Target, a helicase or one domain of it: MKKKVYRVRTQYIFEGVFEVVAESREDAQQKVIQNCGLVMGGNIHSTLPDEEVNWAFSTHPEVRTGRITIQEEQMK

Starting antibody Fv: VH: EVKLVESGGDLVKPGGSLKLSCAASGFDIEDSEMSWVRQTPDKRLEWVATITMGSSRTYYPDSVKGRFTISRDNAKNTLYLQMSSLKSEDTAMYYCARIEAYAKRRRDYWGQGTTVTVSS VL: DIELTQSPSSLTVTAGEKVTMSCKSSQSLLNIHFNINLLTWYQQKPGQPPKLLIYWASKRASGVPDRFTGSGSGRDFTLTISSVQAEDLAVYYCQNLVSYPRTFGAGTKLELK

Modelled complex:
Amino acid sequence: MKKKVYRVRTQYIFEGVFEVVAESREDAQQKVIQNCGLVMGGNIHSTLPDEEVNWAFSTHPEVRTGRITIQEEQMK
Amino acid sequence: EVKLVESGGDLVKPGGSLKLSCAASGFDIEDSEMSWVRQTPDKRLEWVATITMGSSRTYYPDSVKGRFTISRDNAKNTLYLQMSSLKSEDTAMYYCARIEAYAKRRRDYWGQGTTVTVSS
Amino acid sequence: DIELTQSPSSLTVTAGEKVTMSCKSSQSLLNIHFNINLLTWYQQKPGQPPKLLIYWASKRASGVPDRFTGSGSGRDFTLTISSVQAEDLAVYYCQNLVSYPRTFGAGTKLELK
Repeated sequence: MKKKVYRVRTQYIFEGVFEVVAESREDAQQKVIQNCGLVMGGNIHSTLPDEEVNWAFSTHPEVRTGRITIQEEQMK
Repeated sequence: EVKLVESGGDLVKPGGSLKLSCAASGFDIEDSEMSWVRQTPDKRLEWVATITMGSSRTYYPDSVKGRFTISRDNAKNTLYLQMSSLKSEDTAMYYCARIEAYAKRRRDYWGQGTTVTVSS
Repeated sequence: DIELTQSPSSLTVTAGEKVTMSCKSSQSLLNIHFNINLLTWYQQKPGQPPKLLIYWASKRASGVPDRFTGSGSGRDFTLTISSVQAEDLAVYYCQNLVSYPRTFGAGTKLELK
């Protein structure tokens, strides 16, 4: 059996909760969208004032795989 | 005020079944990673089950996998542990807990426990 | 499975003494996604559930006195009580939260003379 190079479409899904001080549900949602996230190579992050945000996230992302194809592209 | 109150512990014979409940108040279990942890008579702690927020995934150690099922009813804000094929080594105090494995400012909650005794 | 070995199994000390206890892991407790050691210390007093003491190996939970210090990384972790008080009489457990199963150590029992 020969080994081949395969292309595997993959998603890592990190789920959690941000707690934010806000004036409405819509304001809270916008603060999360605009000020919170994940820093590549780092941690969960927020630009909101430290006392106005808390969070908790799962440590194990859900891993979903999709289409699997053999890598056949030429290097030229 | 946050409270977790377990119930349903009993004396059962080997091979029997039992369902534990944990009524939560003061926070929504739907948005929390919830766990069952047991403490055996020798005082060892053993993690038994976890259900992720949104109930997307459940996890178990090999010692209970296939025999125990964690679930929750978000409308009742209640966590469950369905136990079947019970063995003497399942005898323990069972705690319901919110254990925040990865949180900025971690806030854990534990109930007072419910006792399960599996004996002939 | 990750095994956590706590030592010593018990300690008897005089109030005011410095106490050090160990939790050693069979595998690294560093979470690769967040670069954080997911080792937790709990304090359990008789008749009570465990109480969160230290998380992320070294971060004190809210309301935990400064005399409690967690340290270490990777596989070797230490809980230190700089000046033991009467209310510190308890069993101390460590727990792995980096992987499933989320195993506990067997505990270190602290007693005062």

The site consists of target strands carrying Tyr12 to Glu19, Leu38 to Ile44 and Val53 to Phe57, with nearby loops bearing Asp50 and Ser58 to Pro61. Antibody residues are marked heavy or light and numbered sequentially along each chain; unmarked residues belong to the target. All structures and effects on binding are a model's predictions, presumably reasonable but not measured.

## Round 1

Heavy aspartate 31 changes to tryptophan, heavy tyrosine 59 to asparagine, and light leucine 38 to methionine. The first two graze Val17 and His60, respectively, and the leucine rests on Thr59.

The combination is predicted to have essentially no effect on binding, so the starting design remains the incumbent. Heavy Trp31 only brushes Val17, heavy Asn59 finds no steady partner, and light Met38 loosens the Thr59 contact. The added bulk apparently buries little.

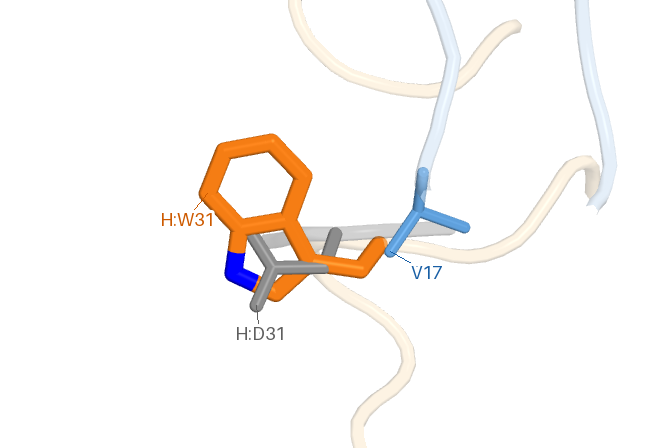
Heavy aspartate 31 to tryptophan beside Val17, with the old side chain gray, the new one orange and target residues blue. Here and below, any dashes link polar atoms that lie close in one sampled model; a bond that most other predictions lack is treated as absent in the text.

## Round 2

Light histidine 33, which lies against Phe14 and Pro61, changes to tyrosine. Light arginine 102, hydrogen-bonded to Thr59, changes to tryptophan.

Scoring places this pair above the incumbent in predicted binding, and both mutations are kept. Light Tyr33 extends the packing to Tyr12, while light Trp102 gives up the hydrogen bond and skims His60. Heavy Glu33 gains a hydrogen bond to Ser58. A larger ring plausibly suits the aromatic patch, though neither mutation is tested alone.

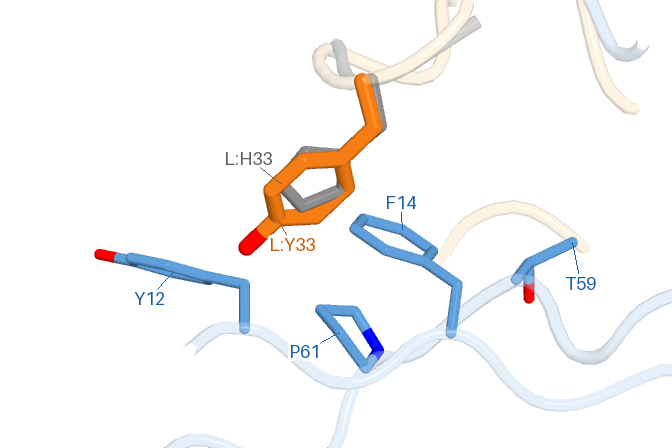
Light histidine 33 to tyrosine, with Tyr12, Phe14 and Pro61.

## Round 3

Heavy alanine 103, in contact with Ala56, changes to phenylalanine. Light phenylalanine 34, nestled against Phe14 and Leu38, changes to histidine.

These mutations sharply weaken predicted affinity and are discarded. The model cannot place the antibody reliably, so no new contacts can be described. Crowding near Ala56 and a more polar ring on a hydrophobic patch are both possible causes.

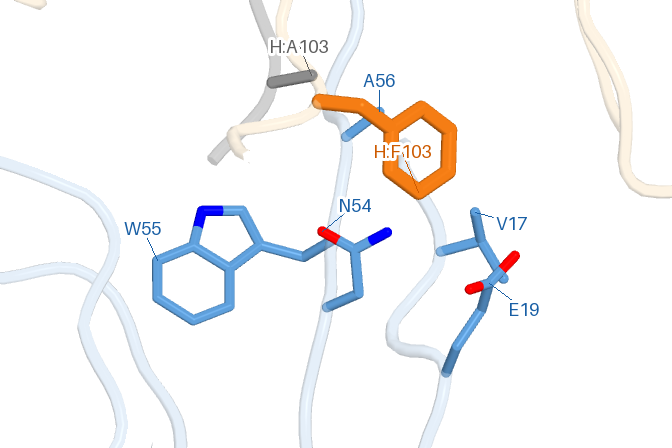
Heavy alanine 103 to phenylalanine, with Asn54, Trp55 and Ala56.

## Round 4

Heavy tyrosine 102 changes to glutamine, heavy arginine 105 to asparagine, and light asparagine 37 to aspartate. The tyrosine hydrogen-bonds to Asn43 and the Ile44 and Phe57 backbones, amid Trp55 and Thr59. The arginine contacts Asn54 and the Val53 backbone and forms a salt bridge with Asp50. Light Asn37 has no stable contact.

This variant's affinity is estimated to be higher than the incumbent's, and it takes over. Heavy Gln102 retains the Asn43 and Phe57 bonds but releases Ile44. Heavy Asn105 keeps only the Asn54 contacts, and light Asp37 stays uninvolved. Light Phe34 now reaches Asn43 and Ile44, and light Asn31 bonds to the Thr59 backbone. The slimmer glutamine may make room for the light-chain loop.

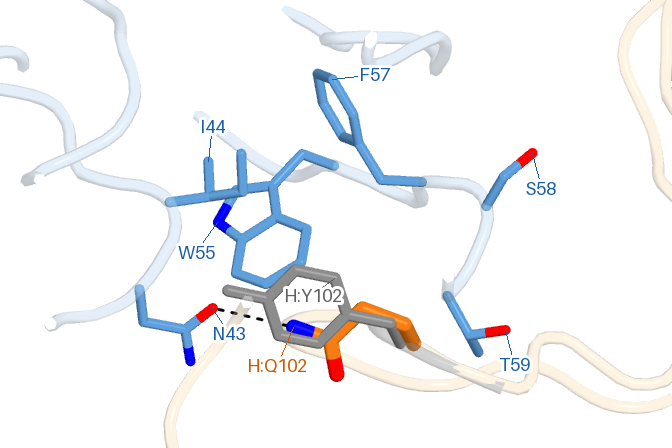
Heavy tyrosine 102 to glutamine, with Asn43, Ile44, Trp55, Phe57 and Thr59.

## Round 5

Light phenylalanine 34, now among Phe14, Leu38, Asn43, Ile44 and Thr59, changes to tryptophan. Light asparagine 35, at the edge of Gly41 and Gly42, changes to tyrosine.

Calculations indicate that the pair strongly disfavors complex formation, and the incumbent stands. Light Trp34 adds Phe57 packing and a bond to the Thr59 backbone, and light Tyr35 covers Gly41, but heavy Gln102 stops packing against Phe57. The indole may compete with the heavy loop for space.

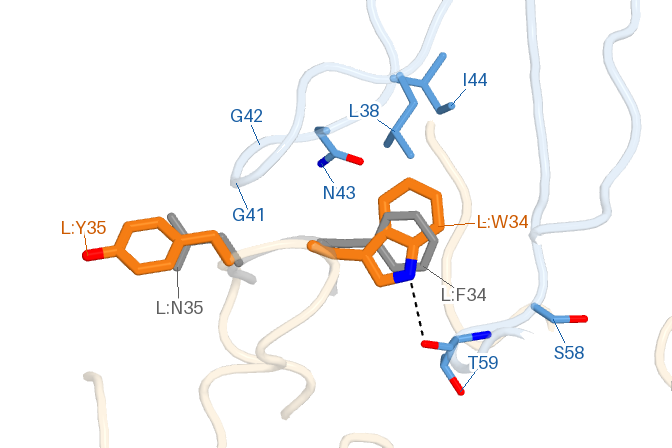
Light phenylalanine 34 to tryptophan and light asparagine 35 to tyrosine, with Leu38, Gly41, Ile44 and Thr59.

## Round 6

Light tyrosine 33 changes to methionine and light phenylalanine 34 to asparagine. The former touches Phe14, His60 and Pro61, and the latter spans the patch from Phe14 to Ile44.

The pair is predicted to weaken binding greatly and is dropped. Light Met33 keeps Phe14 but trades His60 and Pro61 for Met40. Light Asn34 engages only Asn43, which loses its hydrogen bond to heavy Gln102. A new polar contact seemingly cannot replace the surface buried by the rings.

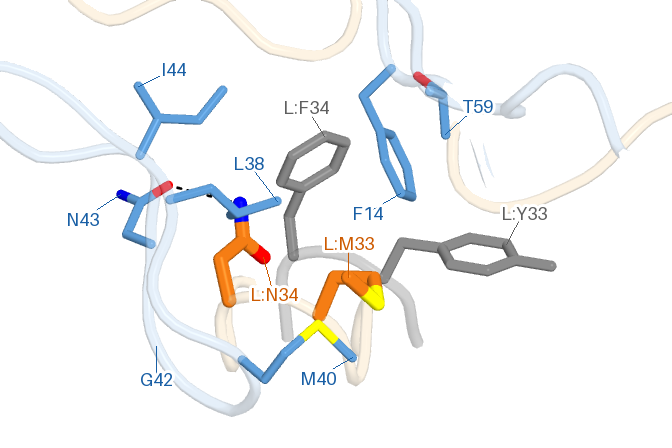
Light tyrosine 33 to methionine and light phenylalanine 34 to asparagine, with Phe14, Met40 and Asn43.

## Round 7

Heavy aspartate 31 changes to leucine, heavy alanine 103 to serine, and light isoleucine 36 to valine. The original residues graze Val17, contact Ala56 and brush Asn43, respectively.

Modelled binding ranks above the incumbent's, and all three mutations carry forward. Heavy Leu31 settles onto Val17, a natural hydrophobic pairing. Heavy Ser103 keeps Ala56 and hydrogen-bonds to the Trp55 backbone, adding polarity with little bulk. Light Val36 remains marginal. Either heavy mutation could account for the gain.

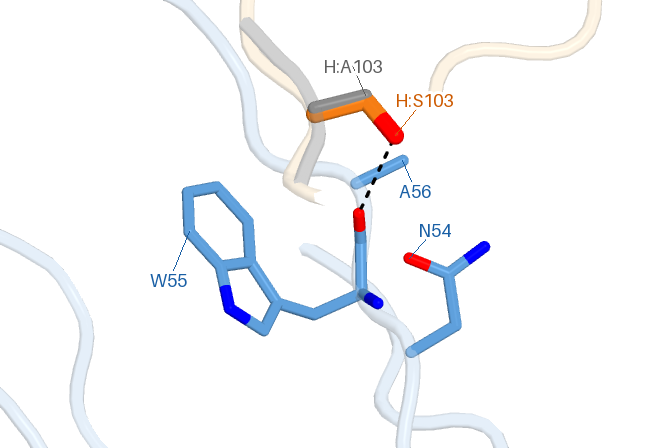
Heavy alanine 103 to serine, with Asn54, Trp55 and Ala56.

## Round 8

Light phenylalanine 34, on its patch around Phe14 and Ile44, changes to tryptophan. Light valine 36, just touching Asn43, returns to isoleucine.

The mutations lower predicted affinity and are not retained. Light Trp34 leaves Leu38, reaches Gly42 and Phe57, and bonds to the Ser58 and Thr59 backbones, while light Ile36 has no lasting contact. Heavy Gln102 loses its Asn43 bond and Phe57 packing. As in round 5, the tryptophan seems to gain contacts at the glutamine's expense.

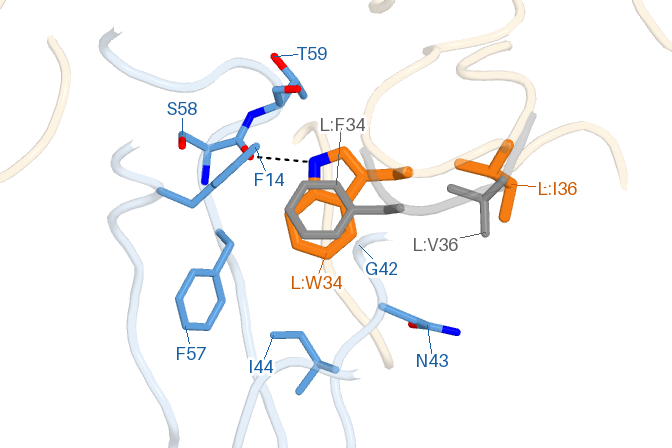
Light phenylalanine 34 to tryptophan and light valine 36 to isoleucine, with Phe14, Asn43 and Phe57.

## Round 9

Heavy glutamine 102 changes to leucine, heavy lysine 104 to tyrosine, and heavy asparagine 105 to threonine. The glutamine bonds to Asn43 and lies against Trp55, and the asparagine rests on Asn54. The lysine lies along Trp55, forms a salt bridge with Asp50 and bonds to the Asp50 and Val53 backbones.

Estimated affinity falls far below that of the incumbent, which stays. Backbone bonds to Phe57, Trp55 and Asn54 survive, but heavy Leu102 loses Asn43 and Trp55, and heavy Thr105 loses its packing. Heavy Tyr104 hydrogen-bonds to Asp50 without balancing its charge. Backbone pairing alone appears insufficient.

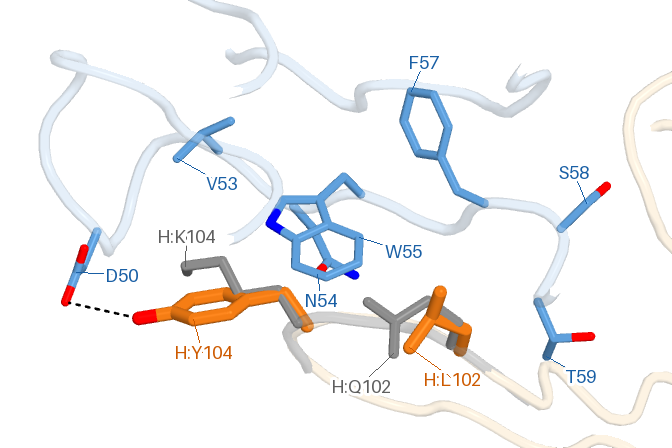
Heavy glutamine 102 to leucine and heavy lysine 104 to tyrosine, with Asp50, Trp55 and Phe57.

## Round 10

Heavy glutamine 102, bonded to Asn43 and Phe57, returns to tyrosine. Heavy arginine 107, salt-bridged to Glu19, changes to phenylalanine.

Calculations indicate that complex formation is strongly disfavored, and both are rejected. No dependable bound structure emerges. Because earlier designs accommodate heavy Tyr102, suspicion falls on the lost charge pair, although the tyrosine may also fit the altered interface poorly.

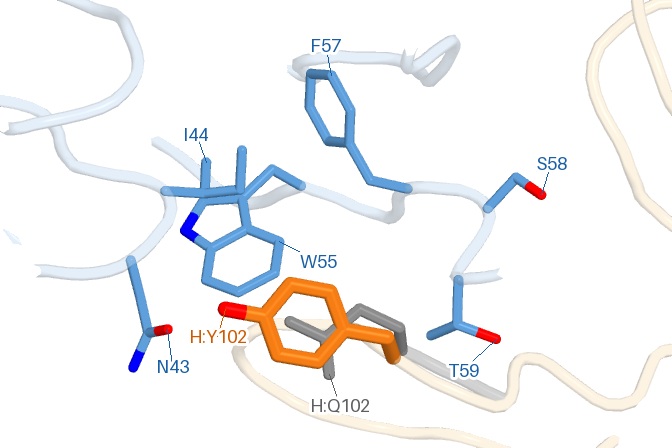
Heavy glutamine 102 to tyrosine, with Asn43, Ile44, Trp55 and Phe57.

## Round 11

Heavy glycine 54 changes to phenylalanine, light tyrosine 33 to glutamine, and light leucine 97 to phenylalanine. The glycine has no steady partner, the tyrosine touches Tyr12, Phe14, His60 and Pro61, and the leucine skims Thr59.

The set is expected to weaken binding and is discarded. Heavy Phe54 takes over Glu15 from heavy Met53, and the backbone of light Phe97 bonds to His60. Light Gln33 loses Tyr12 and His60, while heavy Gln102 loses Asn43 and Trp55. These central losses may outweigh the additions.

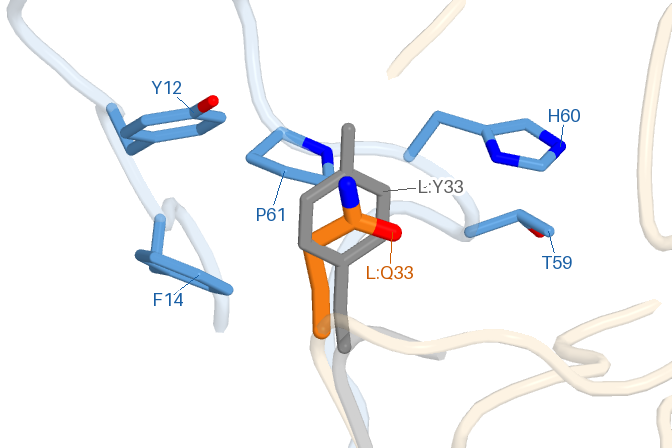
Light tyrosine 33 to glutamine, with Tyr12, Phe14, His60 and Pro61.

## Round 12

Heavy glutamate 33 changes to valine, heavy glutamate 100 to isoleucine, and heavy asparagine 105 to tyrosine. The original residues bond to Ser58, lie against Ala56 and engage Asn54, respectively.

Predicted binding scores below the incumbent's, so nothing is kept. Heavy Val33 cannot bond to Ser58, and heavy Ile100 hardly reaches Ala56. Heavy Tyr105 preserves the Asn54 contacts, but neighboring heavy Lys104 loses its bonds to the Asp50 and Val53 backbones. The hydrophobic replacements apparently sacrifice polar contacts without burying more surface.

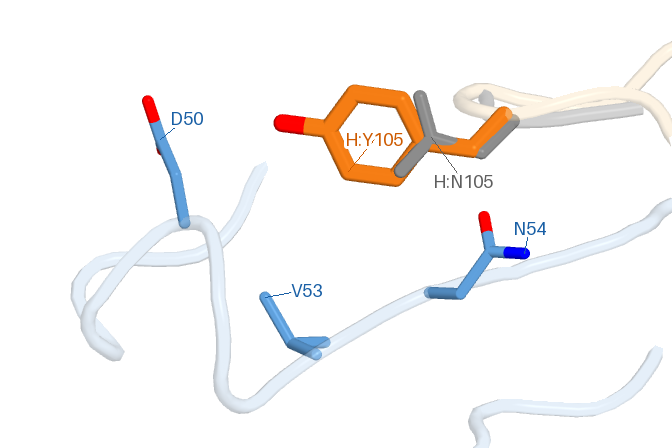
Heavy asparagine 105 to tyrosine, with Asp50, Val53 and Asn54.

## Round 13

Heavy arginine 57 changes to leucine, heavy serine 103 to histidine, and light phenylalanine 34 to isoleucine. The arginine lies against Glu62, the serine engages Trp55 and Ala56, and the phenylalanine covers the patch around Phe14.

Predicted affinity drops steeply, and the incumbent is unchanged. The bound arrangement is too uncertain to interpret. As in round 3, a ring at heavy 103 accompanies removal of light Phe34, so their effects cannot be separated.

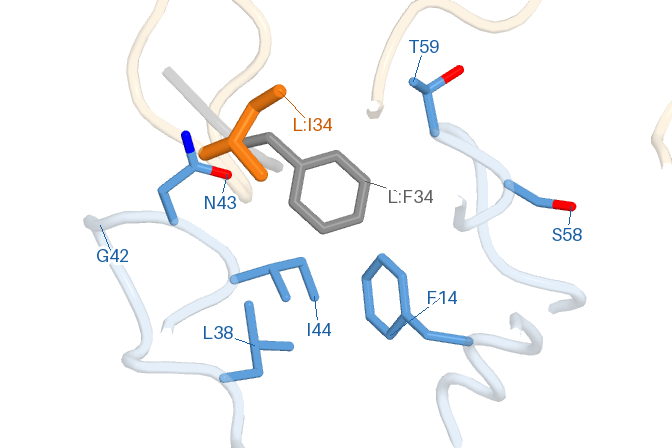
Light phenylalanine 34 to isoleucine, with Phe14, Leu38, Ile44 and Thr59.

## Round 14

Light asparagine 31, hydrogen-bonded to the Thr59 backbone, changes to serine. Light serine 99, with no steady contact, changes to aspartate.

The variant's affinity is estimated to exceed the incumbent's, and it is adopted. Light Ser31 drops the bond, and light Asp99 only grazes His60. Light Asn35 settles against Gly42 as light Phe34 leaves Asn43. These contacts do not clearly explain the gain.

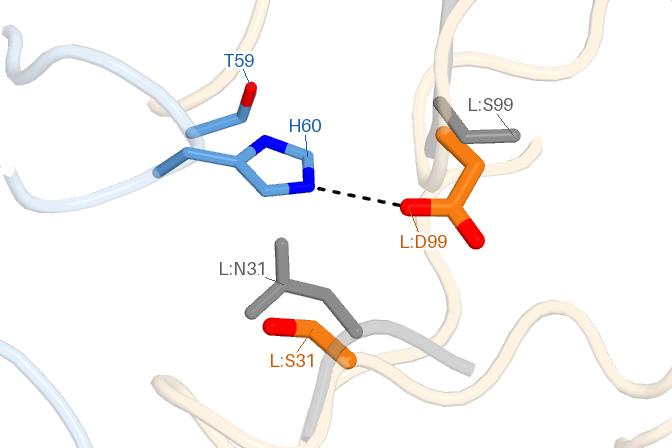
Light asparagine 31 to serine and light serine 99 to aspartate, with Thr59 and His60.

## Round 15

Heavy threonine 52 changes to glutamine, heavy asparagine 105 to serine, and light tyrosine 33 to leucine. The threonine brushes Ser58, the asparagine engages Asn54, and the tyrosine touches Tyr12, Phe14, His60 and Pro61.

Calculations indicate that the set disfavors complex formation, and it is dropped. Heavy Gln52 bonds to the His60 backbone, while heavy Ser105 keeps only its backbone bond to Asn54. Light Leu33 holds Phe14 but moves to Met40 and the Gly41 backbone, and light Val98 loses its backbone bond to His60. Like methionine, leucine seems a poor substitute for the ring.

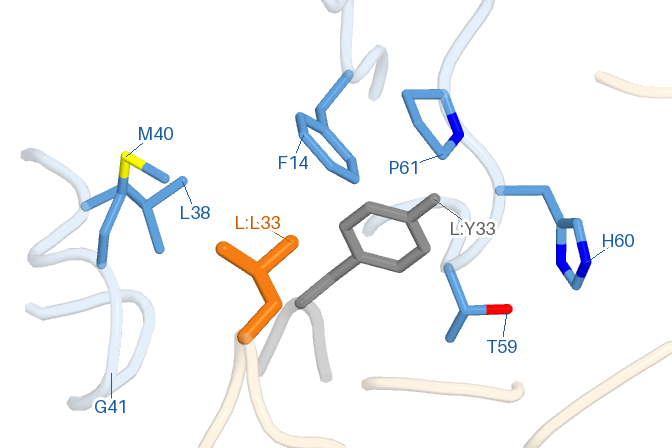
Light tyrosine 33 to leucine, with Phe14, Met40, Gly41 and Pro61.

## Final design and target preferences

The best design is that of round 14, combining the mutations of rounds 2, 4, 7 and 14. Its interface is confidently modelled, and its predicted binding is far better than that of the start.

Final sequence: VH: EVKLVESGGDLVKPGGSLKLSCAASGFDIELSEMSWVRQTPDKRLEWVATITMGSSRTYYPDSVKGRFTISRDNAKNTLYLQMSSLKSEDTAMYYCARIEAQSKNRRDYWGQGTTVTVSS VL: DIELTQSPSSLTVTAGEKVTMSCKSSQSLLSIYFNVDLLTWYQQKPGQPPKLLIYWASKRASGVPDRFTGSGSGRDFTLTISSVQAEDLAVYYCQNLVDYPWTFGAGTKLELK

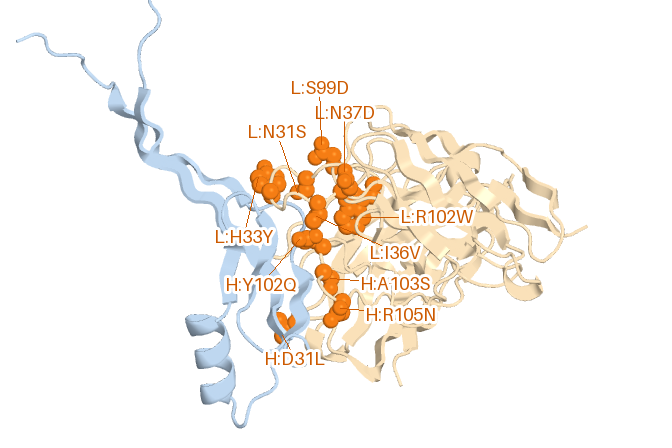
The final complex, with the target pale blue, the antibody pale orange and side chains that differ from the start as orange spheres.

The predictions favor a heavy CDR3 that pairs its backbone with the target strand from Asn54 to Phe57. Along it, they favor glutamine at heavy 102 for Asn43, a small residue such as serine at heavy 103, lysine at heavy 104 for Asp50, asparagine at heavy 105 for Asn54, and arginine at heavy 107 for Glu19. Heavy Leu31 and heavy Met53 supply hydrophobic cover for Val17, and heavy Glu33 offers a polar partner to Ser58. Around Phe14, the preferred pair is light Tyr33, reaching Tyr12 and Pro61, and light Phe34, reaching Leu38 and Ile44.

Because mutations are tested in groups, these assignments are inferences. They argue against replacing either light-chain ring, even with tryptophan at light 34, against bulk at heavy 103, and against removing the charges at heavy 104 and 107. New contacts that displace heavy Gln102 are also best avoided.